Scientist: The target is a hydrogenase maturation protease from Actinomycetota: MRAIVACFGNVLRGDDGVGAAVAAALRAEPLPAGARVLDVGIGGIHLVQELLTGVDVLLVVDTVDLGRPAGTVVVQRPTVRDVTTLSVHERRDELADMHLASPERALMVARGLGVLPPVTWIVGVQSTDTAEPRHGLSEPARRAVPVAAREVRRLLTTEAAGWVPARPDEA

The starting minibinder is: GPKPYKLTNKEYDEFMKELYKEIKKYLKEKGIPKGYKIVHTIDGNDQEIRVFYKDELVVRVEIRD

Computed backbone of the complex, before any changes:
Amino acid sequence: MRAIVACFGNVLRGDDGVGAAVAAALRAEPLPAGARVLDVGIGGIHLVQELLTGVDVLLVVDTVDLGRPAGTVVVQRPTVRDVTTLSVHERRDELADMHLASPERALMVARGLGVLPPVTWIVGVQSTDTAEPRHGLSEPARRAVPVAAREVRRLLTTEAAGWVPARPDEA
Amino acid sequence: GPKPYKLTNKEYDEFMKELYKEIKKYLKEKGIPKGYKIVHTIDGNDQEIRVFYKDELVVRVEIRD
């Protein structure tokens, strides 16, 4: 099983730095065999390049805004749009971002290239609603970091236990 | 992800708001202070909310279609 934990977000923008904090927490202890942490930041094209090697499991770590209590860790399957469903205006804006700063853009590109892993999860941290200064995480987000890291490790363990070495076609 | 019960987005949001309110009320009644942590898992129509205090599971709610 080959797995990537892709940690997104801009460390200079308050709770948007949660991905980097989770990456640091995950690197403090060994991961299951075949799993590695990728510190994506705002460079989602780097994730797409890594996916070209053939990846079985992708866990995306980022902030979310789903109306949950601040610091809630939300674990979900991503909804990945087909690039062909974008309007002409949306397509121009999305494809002009060569960094693929958001997970949604990176996953959409990966799907279009046929390299989106068959098992993909979002491990999201509910951000605060307030505009944040440039210095560090809010208290709820900071407290969520070890919880998100634990959920990442739980998912990696669960997927490894159920993984069949001769996997069917990867879409 | 898909919502349980095929509710509208507004009905789902109100349901979740009330559910979180009841969870917080229960935690207060049990004397569990601030510092609890919430994990909400959404896998298709199945949802689970786990609440941890000092790394112990103190609340688990399942929502299934």
């Amino acid at each position: 099983m080959r797995a990537i934990v892709a940690c997104f977000g801009n460390v200079l923008r308050g709770d948007d730095g949660v991905g980097a904090a989770v990456a640091a927490a995950l690197r403090a202890e060994p991961l299951p065999a075949g799993a590695r942490v990728l510190d994506v930041g705002i460079g989602g094209i780097h994730l797409v390049q890594e996916l070209l090697t053939g990846v079985d499991v992708l866990l995306v770590v980022d902030t979310v805004d789903l109306g949950r209590p601040a610091g809630t860790v939300v674990v979900q399957r991503p909804t990945v749009r087909d690039v062909t469903t974008l309007s002409v205006h949306e397509r121009r804006d999305e494809l002009a971002d060569m960094h693929l700063a958001s997970p949604e853009r990176a996953l959409m590109v990966a799907r279009g290239l046929g390299v989106l892993p068959p098992v993909t999860w979002i491990v999201g941290v509910q951000s605060t609603d307030t505009a944040e200064p440039r210095h560090g995480l809010s208290e709820p987000a900071r407290r969520a970091v070890p919880v998100a890291a634990r959920e990442v490790r739980r998912l990696l363990t669960t997927e490894a236990a159920g993984w069949v070495p001769a996997r069917p076609d990867e879409a | 992800g898909p919502k349980p019960y095929k509710l509208t987005n507004k009905e789902y949001d109100e349901f979740m708001k009330e559910l979180y309110k009841e969870i917080k009320k229960y935690l207060k009644e049990k004397g569990i202070p601030k510092g609890y942590k919430i994990v909400h898992t959404i896998d298709g129509n199945d949802q689970e909310i786990r609440v941890f205090y000092k790394d112990e599971l103190v609340v688990r709610v399942e929502i299934r279609d």

Where do they meet?

Colleague: The binder's first strand pairs with a target strand, with Ile38, His40 and Ile42 making backbone hydrogen bonds to target Val73 and Val75. Binder Tyr12, Tyr20 and His40 gather around the target loop bearing Arg68 and Pro69, while the binder's sheet reaches a helical stretch from target Arg143 to Arg154. All structures and binding effects here are predictions from modelled interfaces, not measurements.

Scientist: Call the best design at each point the parent. What does Lys37 to Asn do in the binder's first strand?

Colleague: Computed binding goes up, and this becomes the parent. Both side chains rest against target Val147, so the contacts don't explain the gain. Shedding a positive charge may suit this arginine-rich site.

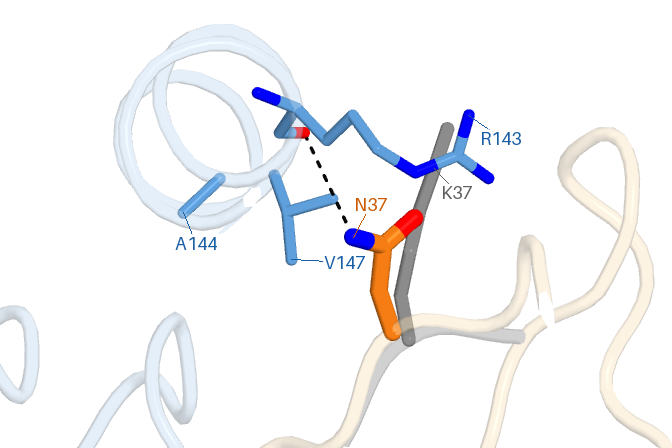
Lys37 to Asn near target Arg143, Ala144 and Val147, with the old side chain gray, the new one orange and target residues blue. Here and below, any dashes link polar atoms that lie close in one sampled model; the description keeps to bonds found in a majority of the models.

Scientist: What about Gly35 to Asp, in the preceding loop?

Colleague: Predicted binding is about the same, so the parent stays. Asp35 meets target Arg143 through packing and a backbone hydrogen bond, where glycine has no lasting contact, yet brings no clear benefit.

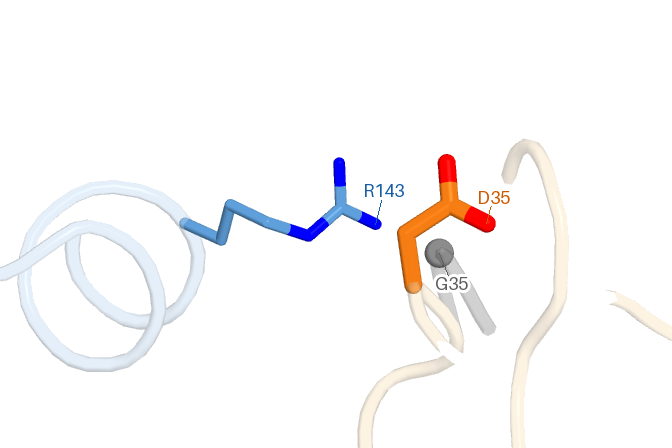
Gly35 to Asp beside target Arg143.

Scientist: And Ile38 to Tyr with His40 to Leu, both in the first strand?

Colleague: The predicted effect is strongly negative, and the pair is dropped. In the parent, both positions make the strand pairing, Ile38 lies against target Pro69 and Thr72, and His40 hydrogen-bonds to target Arg68. The mutant cannot be placed reliably on the target. Tyrosine may be too bulky, but this trial doesn't separate the mutations.

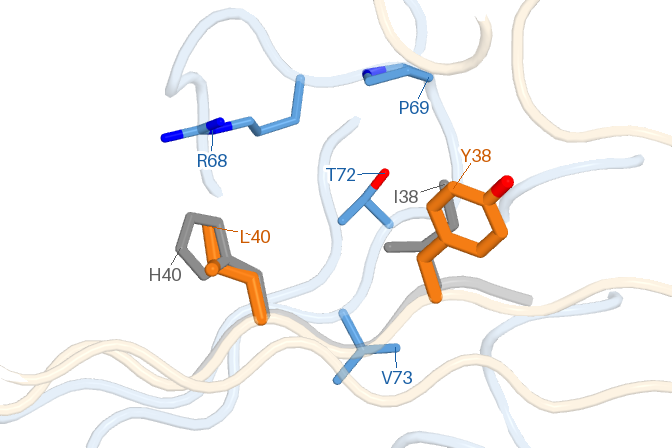
Ile38 to Tyr and His40 to Leu with target Arg68, Pro69, Thr72 and Val73.

Scientist: How about Tyr12 to Arg in the first helix, with Phe52 to Met in the second strand?

Colleague: Computed binding goes down, so neither is kept. Tyr12's hydrogen bond to target Arg68 and Phe52's packing against target Arg150 both disappear. Binder His40 now leans on Arg68, but neither new residue finds a steady partner.

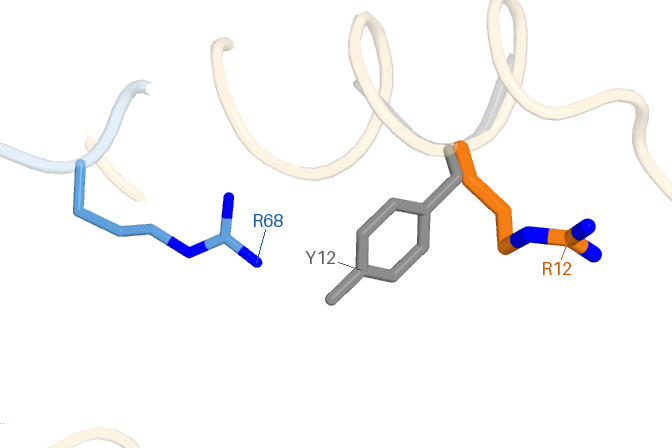
Tyr12 to Arg near target Arg68.

Scientist: Suppose Tyr12 to Arg comes with Phe52 to Trp?

Colleague: The predicted effect is neutral, leaving the parent in place. Position 12 again loses its hydrogen bond and binder Ile38 leaves target Pro69, but binder Tyr20 bonds to target Arg68 and Trp52 stays against target Arg150. Comparing these two trials suggests that, alongside Arg12, a flat aromatic ring suits Arg150 better than flexible methionine.

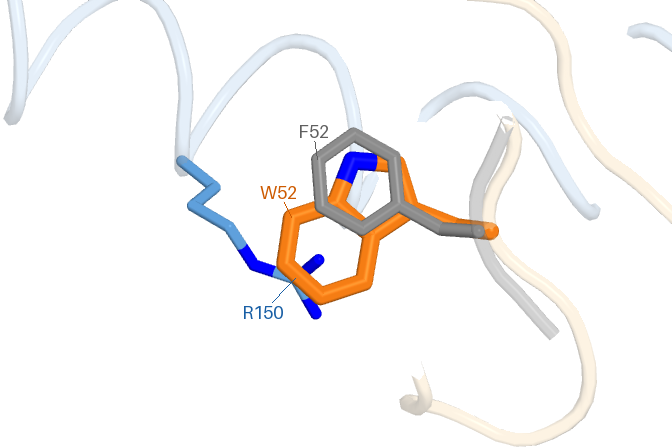
Phe52 to Trp beside target Arg150.

Scientist: What happens with Tyr20 to Arg, in the first helix?

Colleague: Computed binding hardly moves, and the parent stands. Tyrosine covers target Arg68 and Pro69, whereas arginine keeps only Pro69. Binder Tyr12 loses its bond to Arg68, and binder Lys24 and Ile38 leave Pro69. New packing between binder Val39 and target Val73 may compensate.

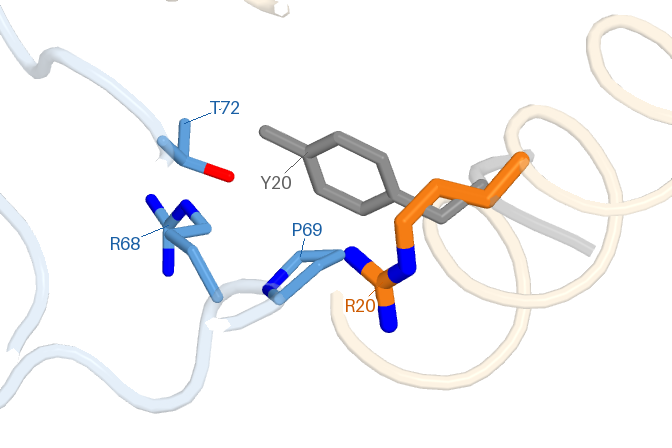
Tyr20 to Arg with target Arg68, Pro69 and Thr72.

Scientist: And His40 to Leu on its own?

Colleague: Predicted binding is essentially unchanged, so it isn't adopted. Leucine keeps the backbone pairing and trades the hydrogen bond to target Arg68 for packing against Arg68 and Val74. Surrounding contacts shift as in the previous trial. This tolerance implicates Tyr38, alone or combined with Leu40, in the earlier large loss.

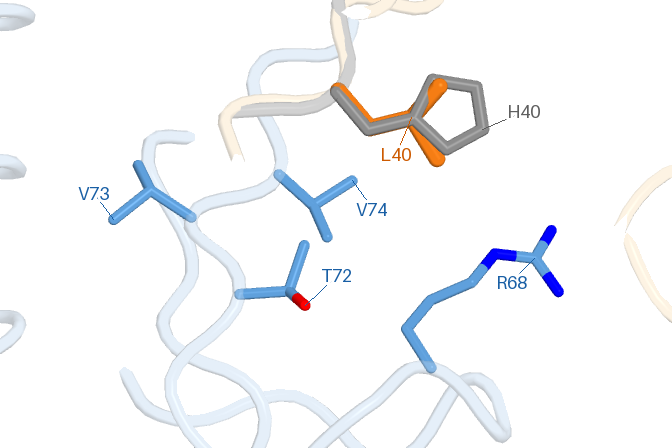
His40 to Leu with target Arg68, Thr72, Val73 and Val74.

Scientist: What does His40 to Trp give?

Colleague: It is computed to be unfavorable, and histidine stays. Like leucine, tryptophan keeps the pairing, loses the side-chain hydrogen bond and touches target Arg68 and Val74. Such similar contacts don't explain the difference, though the larger ring may fit awkwardly.

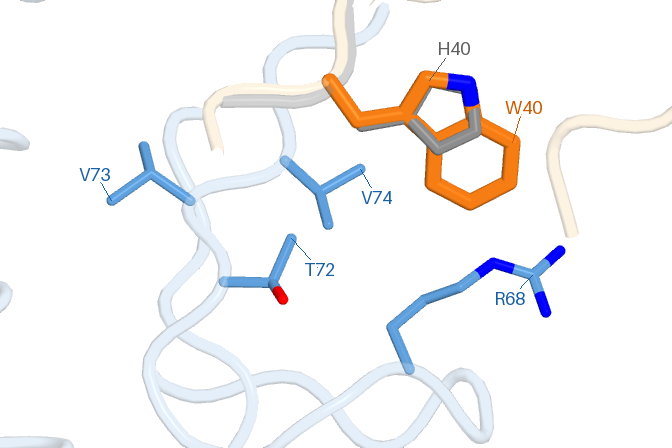
His40 to Trp with target Arg68, Thr72, Val73 and Val74.

Scientist: How does Tyr20 to Phe fare?

Colleague: Predicted binding is stronger, making this the new parent. The ring still lies over target Arg68 and Pro69, and binder His40 adds packing against Arg68. Only the hydroxyl is removed, so perhaps partly burying that polar group carries a cost.

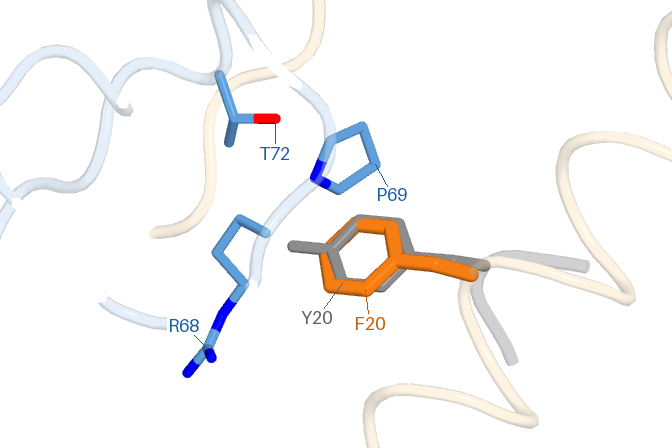
Tyr20 to Phe with target Arg68, Pro69 and Thr72.

Scientist: Back in the loop, what about Gly35 to Thr?

Colleague: Computed binding stays level, and glycine remains. In this parent, Gly35 makes a backbone hydrogen bond to target Arg143. Threonine only grazes that arginine, but the backbone of binder Lys34 picks up the bond, possibly evening things out.

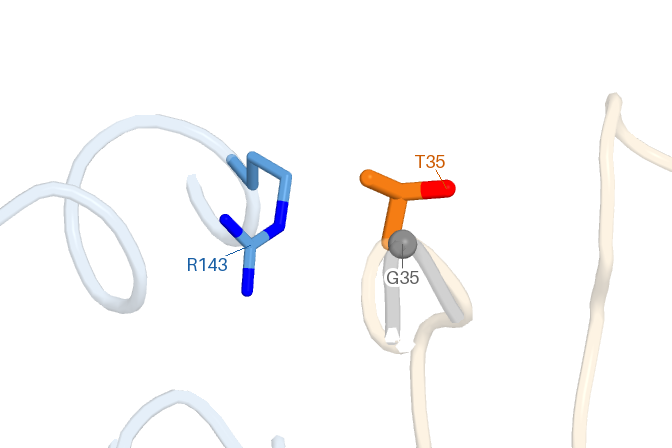
Gly35 to Thr beside target Arg143.

Scientist: And Pro4 to Leu near the binder's amino terminus, with Asp43 to Leu in the first strand?

Colleague: The predicted effect is positive, and both pass into the parent. Position 4 has no stable target contact either way. Position 43 gives up a salt bridge to target Arg77 while staying against target Trp121. Leucine plausibly suits that aromatic surface better than a carboxylate does, but neither mutation is tested alone.

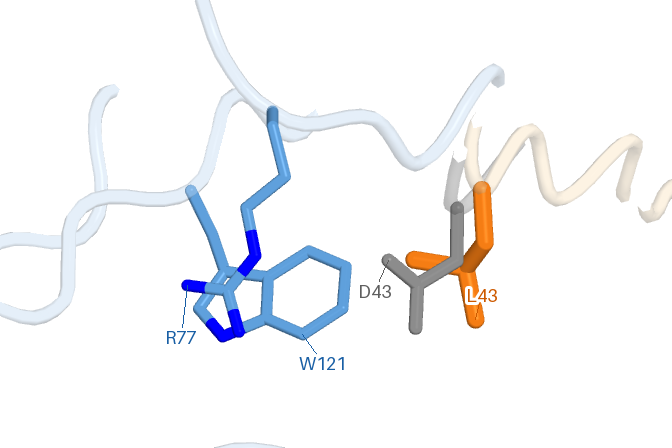
Asp43 to Leu with target Arg77 and Trp121.

Scientist: What comes of Phe15 to Tyr, in the first helix?

Colleague: There is no clear change in predicted binding, so the parent stays. Neither ring engages the target, although binder Tyr36 gains a backbone hydrogen bond to target Arg143.

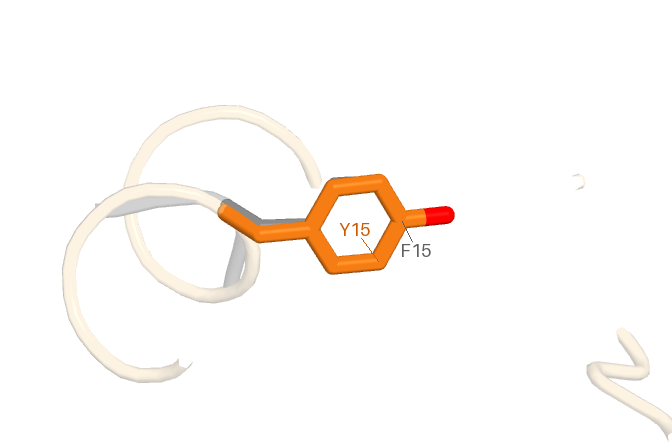
Phe15 to Tyr, with no target residue close enough to draw.

Scientist: And Asn45 to Tyr, in the loop after the first strand?

Colleague: Its predicted effect is neutral, and it is set aside. Neither residue holds a contact with the target, and binder Gly35 loses its bond to target Arg143.

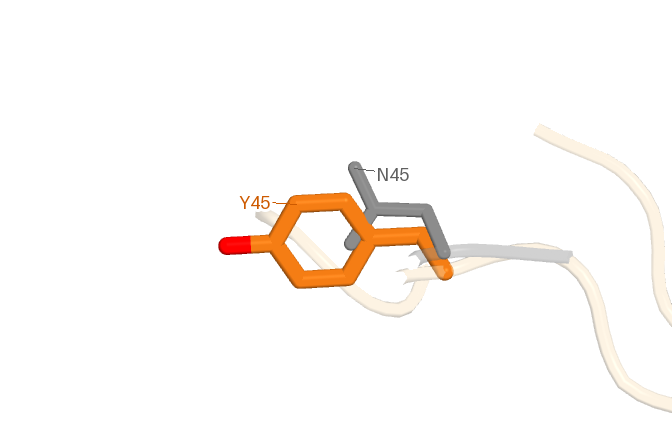
Asn45 to Tyr, with no target residue near enough to show.

Scientist: What about His40 to Arg, Thr41 to Glu and Phe52 to Tyr, all in the sheet?

Colleague: Computed binding is much the same and the parent is retained, but the binder sits differently. Position 40 leaves target Arg68 and Val73, keeps its backbone bond to Val75, lies against Val75 and Trp163, and forms a salt bridge with Glu151. Position 41 moves from target Val75 to Thr72 and Arg68, pairing its new charge with the latter. Position 52 loses its faint touch on target Arg150. These new salt bridges come with no net gain.

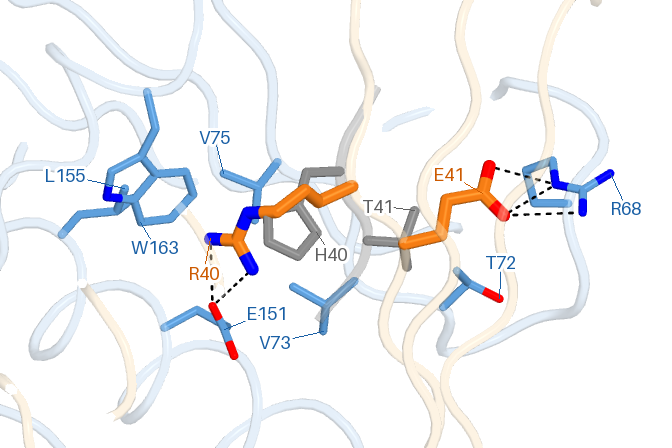
His40 to Arg and Thr41 to Glu, with the old binder overlaid on the new pose, among target residues including Arg68, Val75, Glu151 and Trp163.

Scientist: Suppose Tyr5 to Ser, in the amino-terminal loop, joins Phe15 to Tyr and Asn45 to Tyr?

Colleague: The combination is computed to be favorable and becomes the parent. None of these positions steadily touches the target before or after, and binder Gly35 loses its bond to target Arg143, so the contacts offer no explanation. Each new tyrosine is neutral alone, which points to Ser5 or a joint effect.

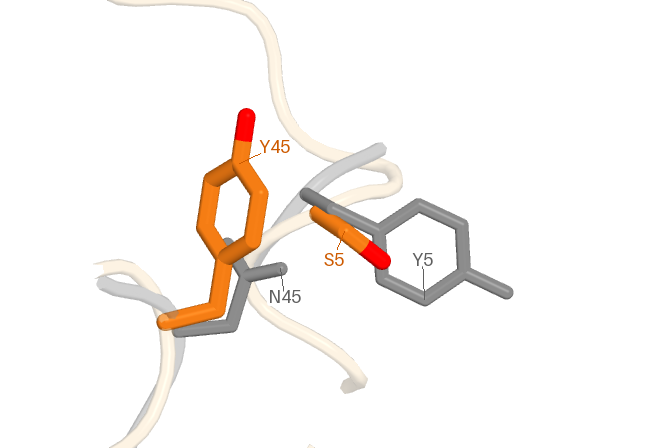
Tyr5 to Ser and Asn45 to Tyr, with no target residue close enough to draw.

Scientist: What does Gly35 to Ile do?

Colleague: Predicted binding holds steady, and the parent keeps glycine. Isoleucine turns a glancing contact with target Arg143 into fuller packing, without evident reward.

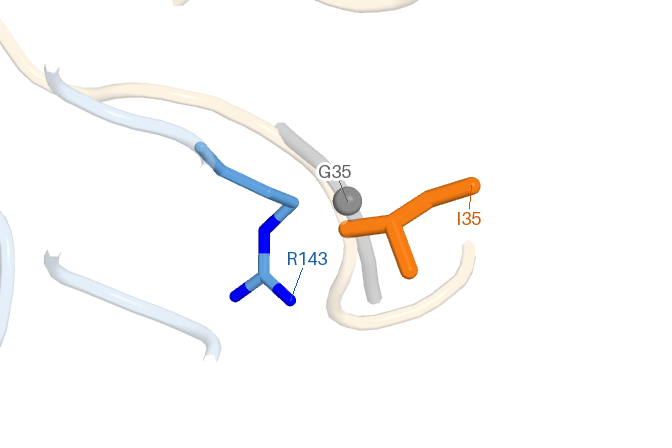
Gly35 to Ile beside target Arg143.

Scientist: And Phe20 to Leu with Lys24 to Glu, along the first helix?

Colleague: Computed binding is little changed, so neither carries forward. Leu20 keeps target Pro69 but loses Arg68, and Glu24 only brushes the proline that lysine rests against. Binder Phe52 regains packing with target Arg150, perhaps offsetting this.

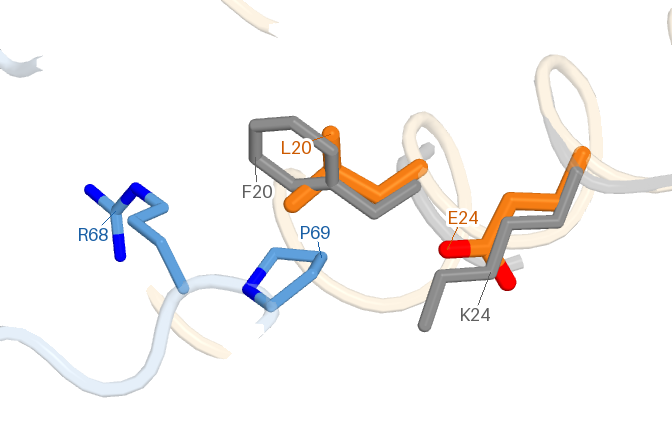
Phe20 to Leu and Lys24 to Glu with target Arg68 and Pro69.

Scientist: How about His40 to Met?

Colleague: The predicted effect is neutral, and the parent stands. Methionine preserves the strand pairing and the packing against target Arg68, without histidine's hydrogen bond. Binder Met16 also reaches Arg68, while binder Thr41 leaves target Val75.

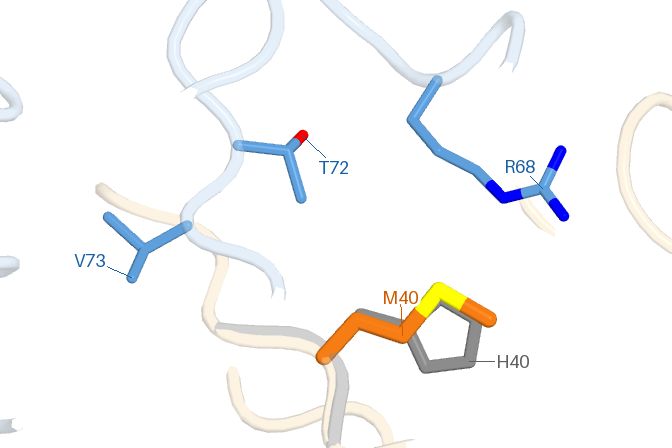
His40 to Met with target Arg68, Thr72 and Val73.

Scientist: Which design is best overall?

Colleague: The one carrying Pro4 to Leu, Tyr5 to Ser, Phe15 to Tyr, Tyr20 to Phe, Lys37 to Asn, Asp43 to Leu and Asn45 to Tyr. Its predicted binding is far stronger than the starting design's, and its interface is modelled with confidence.

Its sequence is: GPKLSKLTNKEYDEYMKELFKEIKKYLKEKGIPKGYNIVHTILGYDQEIRVFYKDELVVRVEIRD

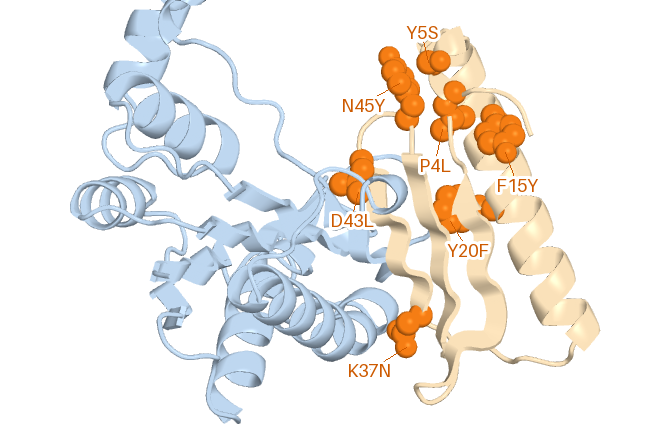
The final complex, with the target pale blue, the binder pale orange and side chains that differ from the start as orange spheres.

Scientist: So what does this target want from a binder?

Colleague: The predictions favor a strand whose positions 38, 40 and 42 pair with target Val73 and Val75, with isoleucine retained at 38. Position 40 accepts histidine, leucine or methionine. Phenylalanine beats tyrosine at 20, over target Arg68 and Pro69, and asparagine beats lysine at 37, beside target Val147. Leucine at 43 against target Trp121 and an aromatic ring at 52 near target Arg150 look useful, though that evidence comes from paired mutations. The best design also keeps binder Tyr12 bonded to target Arg68, and untested salt bridges from binder Arg50 and Asp55 to target Glu151 and Arg150, respectively.

The predictions disfavor Trp40, Arg12 with Met52, and especially Tyr38 with Leu40. Extra contact between position 35 and target Arg143 brings no computed advantage.